# Fitting a minibinder to cytochrome C55X NirC

The surface covered by the binder on cytochrome C55X NirC from Methylomonas had two main parts: a helical region carrying several charged side chains, and a long loop with exposed backbone, prolines and aromatic rings. The binder was a helical protein of 85 residues. Nothing was measured in the laboratory: all structures were computed, and each effect was judged by how the modelled interface was rated.

Target sequence: MRLAWVLGVFCFGVCADEPGAARQQELENMLKHDCGSCHGLPPKGGLGPSLMPDALAGKNDALLFDAIRNGRAGTAMPSWRPFLNDAEIRWMVGRLRQR

Starting binder: SEEKRQRILARFERAVAELARSRLSDRERRALETLRDSTRQLRAALAAGAPTLQFVSQAILAYSILRRERGEKPIPFREFLEIFQ

Predicted structure:
């Protein structure tokens, strides 16, 4: 049962195409400069809520993915879809949890 | 103030007009198209008295990325956003 999880659909976190090293550096800079302009640096909160790992612990990955990809209507959180593909957004969600 | 909002909108519109005639990378083109679309939506929302916040933040983000790609200094995101609150 658990082996099918690892080898199947849920293997995408490990087996998925990650951004290359140069792109990962660009994404780190975006976290600092673009996300940081609202969420702070470190992202303890500002105009936007905290993105520290303890603040994210109660939120599943799908929620975080959707907020980044599509933004939050009626708020200052913009859609990042023009600038990030789905794999890059997944990478950023994982990266935010590791900080 | 309404004057400051109109000055920022004019900056976005001027950038769109000037750069539409330039050779742009794919990333610059996507940012320019996003800026154009979000600025159009922002003007429409202001005219209708509708919520503006996501449209203005989308425009500021696109403009900031466009400036970075062109080697220009970043804009003061928080201060621009606050003008529309």
């Amino acid at each position: 049962m658990r082996l099918a999880w690892v080898l199947g659909v849920f293997c995408f976190g490990v087996c998925a195409d990650e951004p290359g090293a140069a792109r990962q550096q660009e994404l780190e800079n975006m976290l600092k400069h673009d996300c940081g302009s609202c969420h702070g640096l470190p992202p303890k909160g500002g105009l936007g809520p905290s993105l520290m790992p303890d603040a994210l612990a109660g939120k599943n990955d799908a929620l975080l993915f959707d907020a980044i990809r599509n933004g939050r209507a009626g708020t200052a959180m913009p859609s990042w879809r023009p600038f990030l593909n789905d794999a890059e957004i997944r990478w950023m969600v994982g990266r935010l949890r590791q900080r | 103030s309404e004057e400051k909002r109109q000055r920022i909108l004019a900056r976005f519109e001027r950038a769109v007009a000037e750069l539409a005639r330039s050779r742009l990378s794919d990333r610059e083109r996507r940012a320019l198209e996003t800026l154009r679309d979000s600025t159009r939506q922002l003007r429409a929302a202001l005219a209708a008295g509708a919520p503006t916040l996501q449209f203005v933040s989308q425009a500021i983000l696109a403009y900031s990325i466009l400036r970075r790609e062109r080697g220009e200094k970043p804009i003061p995101f928080r201060e621009f956003l606050e003008i529309f609150q």

The binder's third helix ran along the target's loop from T75 to F83 and reached target D34 in the helical region. Its second helix faced target R23, E26, P82 and F83, and its fourth met target S37, C38, L47 and A76. Each mutant was built on the best design so far, called the incumbent, and compared with it. All edits refer to binder positions.

## The long loop and the patch around target L47

The first mutant combined T34M, S57I and L61T. In the binder's second helix, T34 had rested against target P82 and F83. In the third, S57 had hydrogen-bonded to the backbone of target A76, and L61 had lain against target D34, P78, W80 and F83. The mutant came out far behind in the prediction, and could not be placed reliably on the target. Losing a hydrogen bond and shortening a central hydrophobic side chain were both plausible costs, but the effects of the three edits could not be separated.

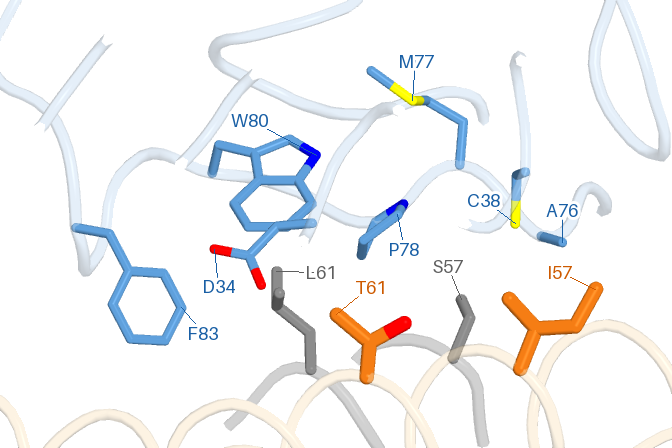
L61T and S57I near target D34, A76, P78, W80 and F83, with old side chains in gray, new ones in orange and target residues in blue. Only one of the repeated predictions is pictured each time, with dashes for its possible hydrogen bonds; the text counts only contacts that most of the models share.

R78Y changed an arginine in the binder's fourth helix that had leaned on target L47. The prediction put this mutant about level with the incumbent, and the edit was not kept. Tyrosine touched the same leucine, suggesting that an aromatic ring and the hydrocarbon stretch of arginine served about equally well there.

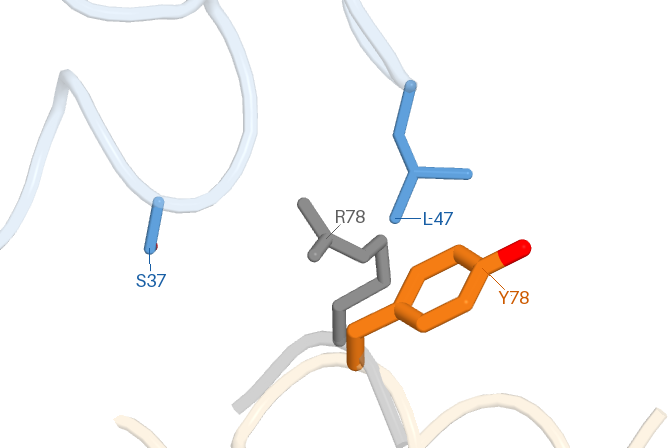
R78Y beside target S37 and L47.

The next mutant carried L53Y, S57V and I65Y, all in the third helix. Binder L53 had contacted target T75 and A76, S57 had bonded to the backbone of target A76, and I65 had touched target F83. This combination fell far behind, with no trustworthy model of the complex. Valine cannot form the serine's side-chain hydrogen bond, and the tyrosines may have crowded the loop, though no single edit could be blamed.

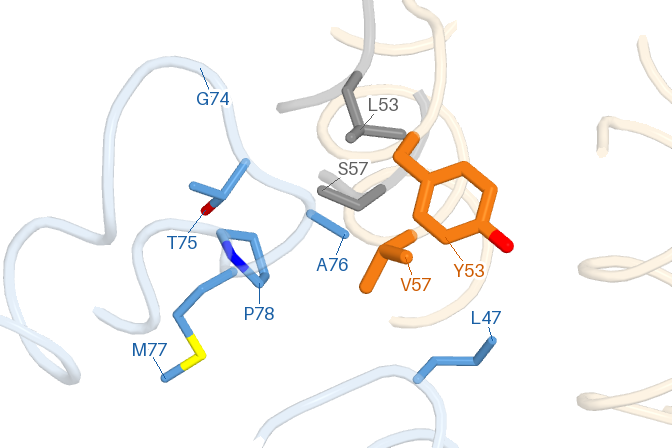
L53Y and S57V near target T75, A76, M77 and P78.

Q54H replaced a binder glutamine that had hydrogen-bonded to the backbone of target M77, and through its own backbone to that of target T75. The result was roughly a tie, so glutamine stayed. Histidine preserved the link between the backbones, bonded to the backbone of target R72, T75 and M77, and touched target A73 and P78. Either polar side chain apparently suited the exposed loop, and the added contacts brought no predicted advantage.

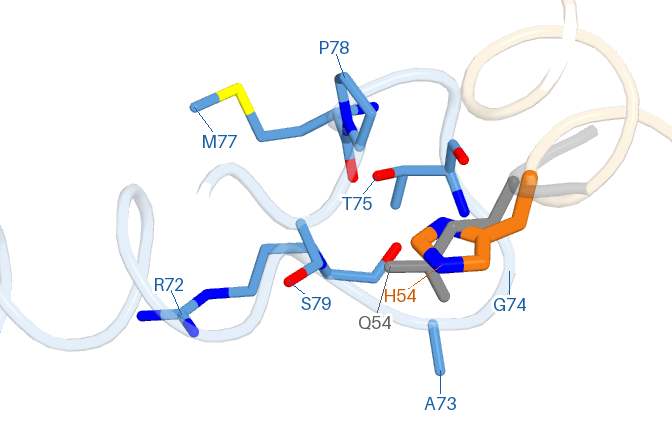
Q54H among target R72, A73, T75, M77 and P78.

L53Q, V56A and A62G were then made together in the third helix. Binder L53 had sat against target T75 and A76, V56 had made no lasting contact, and A62 had only grazed target F83. The mutant came out ahead in the prediction and became the incumbent, carrying all three edits forward. Q53 touched target T75, A56 remained out of contact, and G62 still just grazed target F83. These contacts did not explain the gain. Smaller side chains may have let the helix settle more comfortably, or glutamine may have suited the loop's polar edge, but no edit was tested alone.

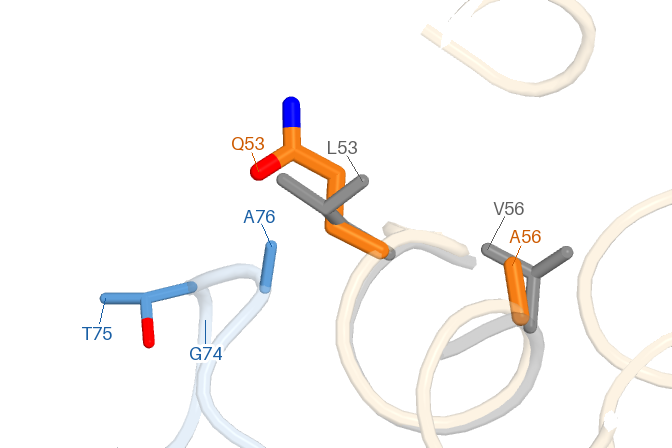
L53Q and V56A near target G74, T75 and A76.

## The helical surface at target D34

S64T added a methyl group to a serine in the binder's third helix that had only brushed target D34. This mutant also finished ahead and took over as incumbent. Threonine made the same marginal contact, so the modelled interface offered no clear reason for the improvement.

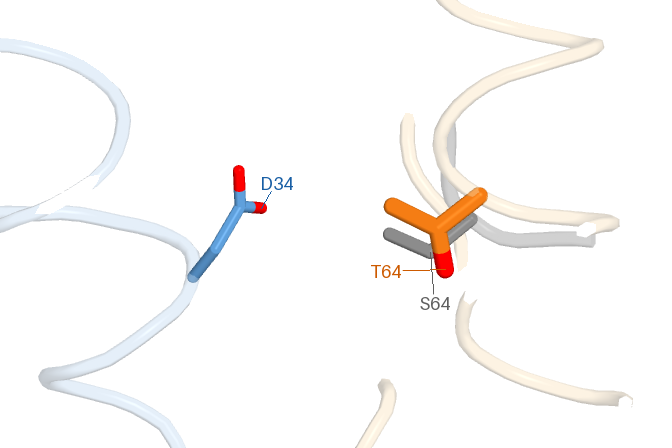
S64T opposite target D34.

T64R exchanged that threonine, still at the fringe of target D34, for a long, positively charged side chain. The prediction placed the mutant ahead, and R64 was carried forward. Arginine formed a salt bridge with target D34 and a hydrogen bond to the backbone of target H33, while binder Q54 gained a hydrogen bond to the backbone of target G74. Reach and charge were the likely reasons: arginine could span a gap that serine and threonine had left largely open, joining binder R68 at the same aspartate.

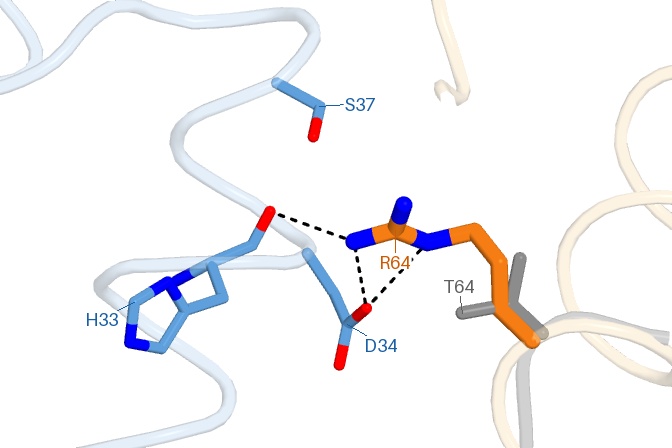
T64R with target H33, D34 and S37.

## The charged edge and the loop backbone

R27L altered the binder's second helix, where R27 had formed a salt bridge with target E26 while lying near the like charge of target R23. The mutant came out behind and was dropped. Leucine made only a glancing contact with target F83, and binder Q54 switched its hydrogen bond from target G74 to M77. The salt bridge was probably worth more than any relief from repulsion.

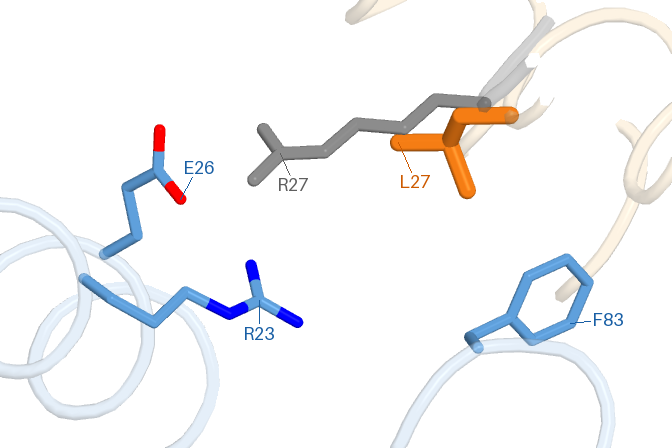
R27L near target R23, E26 and F83.

S57R put a long side chain in place of the binder serine that had bonded to the backbone of target A76 and nestled against A76 and P78. It trailed the incumbent by a wide margin. Arginine did bond to the backbone of target R72, T75 and M77, and it touched A76, M77 and P78. However, binder Q53 lost its contact with target A76, and Q54 lost its bonds to target G74 and T75. The larger residue seemed to have displaced its neighbours from the loop. A need for a small polar residue here would also fit the earlier mutants containing isoleucine and valine.

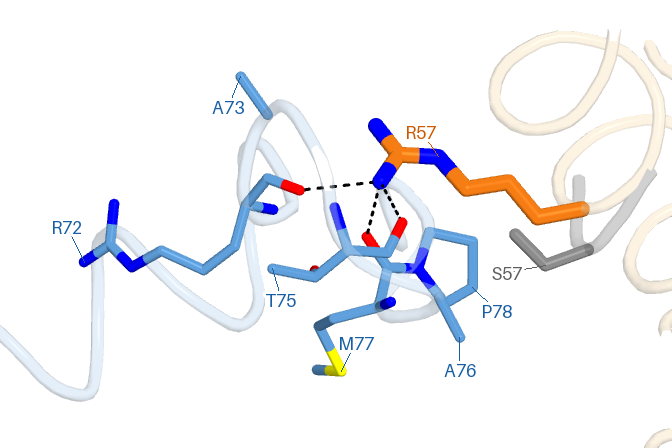
S57R against target R72, T75, A76, M77 and P78.

R27H tried a shorter, mostly neutral side chain in place of the binder arginine paired with target E26. In the prediction, it lost ground. Histidine held no steady contact with the target, and the bond from binder Q54 to target G74 disappeared. It probably lacked both the length and the charge to engage the glutamate.

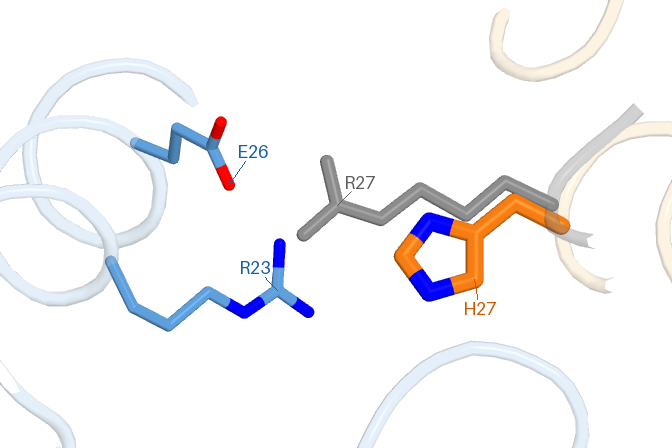
R27H opposite target R23 and E26.

## The charged contacts and the hydrophobic patches

R27W, R64F and E82Y introduced aromatic rings on three binder helices. R27 had paired with target E26, R64 had held target H33 and D34, and E82 had skimmed target L47. The mutant ended far behind, and its position on the target was uncertain. Removing two salt bridges at once was a likely cause, although the share of each edit was unknown.

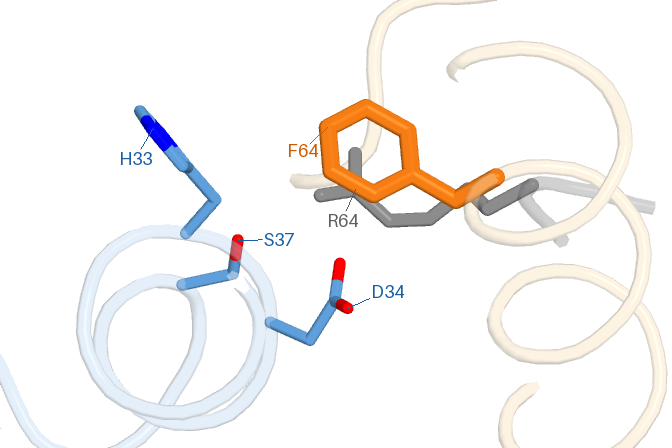
R64F near target H33, D34 and S37.

R64I changed only the binder arginine that had bonded to target H33 and D34. The incumbent stayed ahead of this mutant. Isoleucine scarcely reached target D34, and binder Q54 again lost its bond to target G74. A short hydrocarbon side chain could replace neither of arginine's bonds, supporting the inference that reach and charge mattered here.

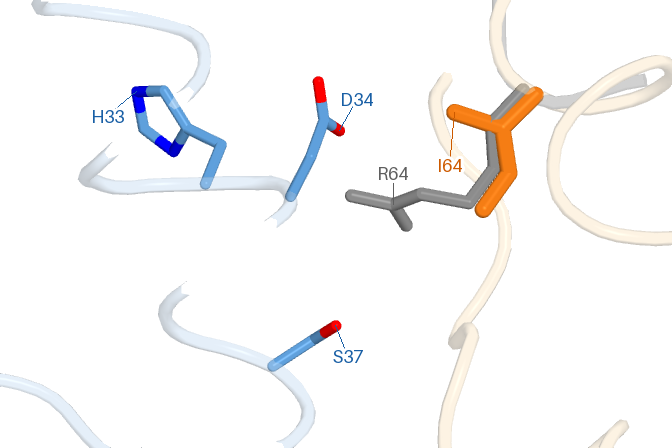
R64I near target H33, D34 and S37.

Another mutant joined G62L, R78L and E82M. Binder G62 had lain at the margin of target F83, R78 had rested on target L47, and E82 had just brushed that leucine. The prediction left it far behind and gave no dependable arrangement of the two proteins. Leucine at binder position 62 may have been too bulky, or the fourth helix may have suffered from losing two charged residues. The combined result could not distinguish these possibilities.

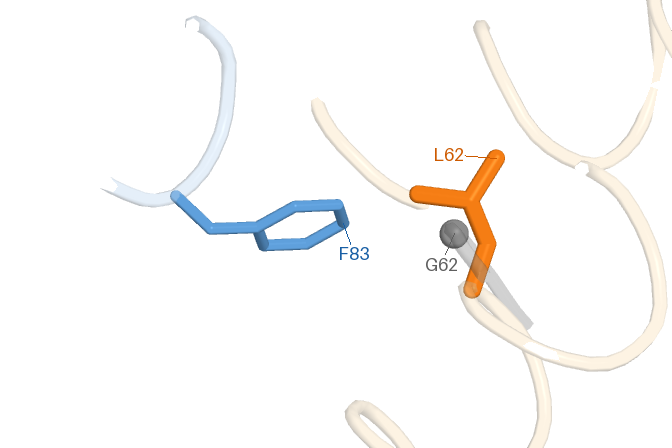
G62L beside target F83.

F77G removed a ring in the binder's fourth helix that had pressed against target S37. This mutant came out behind. Glycine kept only a faint contact with that serine, and a new backbone hydrogen bond between binder R78 and target S37 did not compensate. The lost packing surface, perhaps together with glycine's flexibility, was the likely cost.

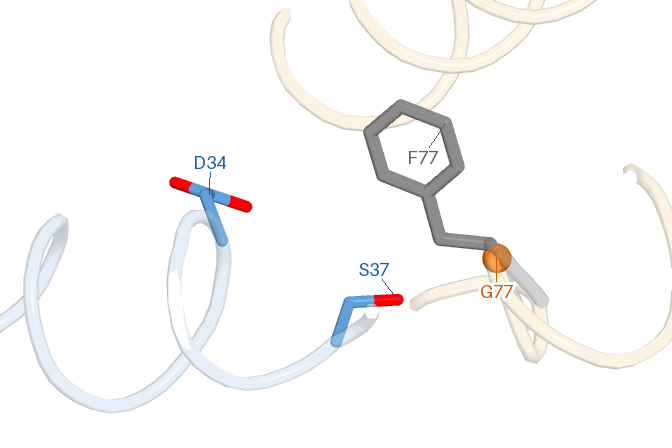
F77G near target D34 and S37.

L61Y enlarged the binder leucine seated against target P78, W80 and F83. A large drop followed in the prediction. Tyrosine hydrogen-bonded to target S37 and the backbone of D34, and touched D34, P78 and W80, but it gave up F83. Binder Q54 also shifted its bond from target G74 to M77. The site appeared to favor a medium-sized hydrophobic residue, which would also fit the earlier mutant containing the smaller, polar threonine.

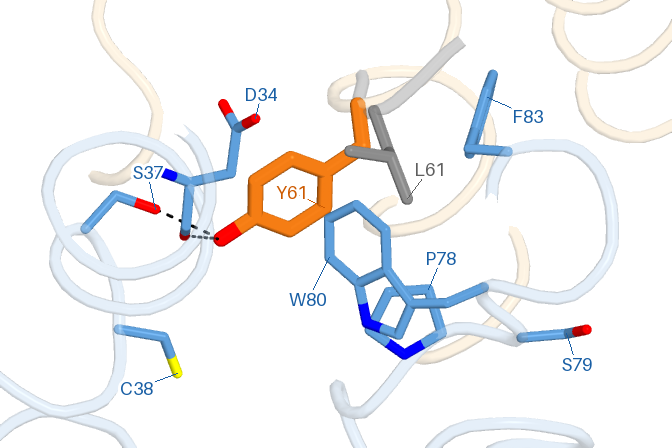
L61Y among target D34, S37, P78, W80 and F83.

R27E reversed the charge of the binder residue that had paired with target E26 close to target R23. The mutant finished behind the incumbent. Glutamate found no lasting partner, not even target R23, and binder Q54 lost its bond to target G74. As with leucine and histidine, the missing salt bridge to target E26 was the simplest explanation.

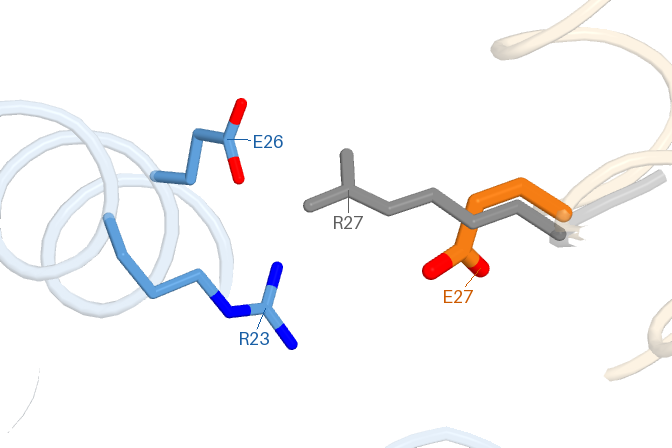
R27E opposite target R23 and E26.

## The interface as a whole

The best design overall was the incumbent established by T64R. It differed from the starting binder by L53Q, V56A, A62G and S64R, came out far ahead of it in the prediction, and had a confidently modelled interface.

Final binder: SEEKRQRILARFERAVAELARSRLSDRERRALETLRDSTRQLRAALAAGAPTQQFASQAILGYRILRRERGEKPIPFREFLEIFQ

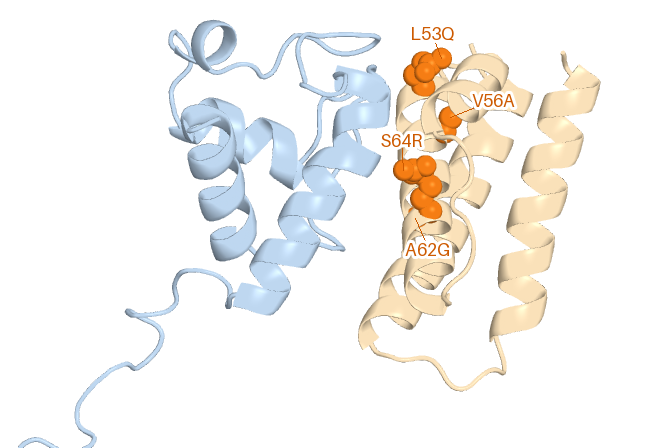
The final complex, with the target in pale blue, the binder in pale orange and the side chains that differ from the start as orange spheres.

On the target's helical region, the predictions favored long, positively charged side chains: binder R27 for target E26, and R64 for target D34 and the backbone of H33. Binder R68 also paired with target D34, but was never varied. Nearby, the ring of binder F77 was preferred to glycine against target S37.

Along the loop, the predictions favored a small polar residue at binder position 57, bonded to the backbone of target A76, and leucine at 61, against target P78, W80 and F83. Binder position 54 accepted glutamine or histidine to bond with the loop backbone, and position 78 accepted arginine or tyrosine against target L47. Binder Q53, A56 and G62 were favored only as a set. Binder R30, T34, Q58, I65 and L81 completed the contacts with the loop, though none was tested alone.

The changes to avoid, according to the predictions, were replacing the arginines at binder positions 27 and 64, stripping the side chain from 77, and adding bulk at 57 or 61, where new hydrogen bonds came at the expense of the existing fit.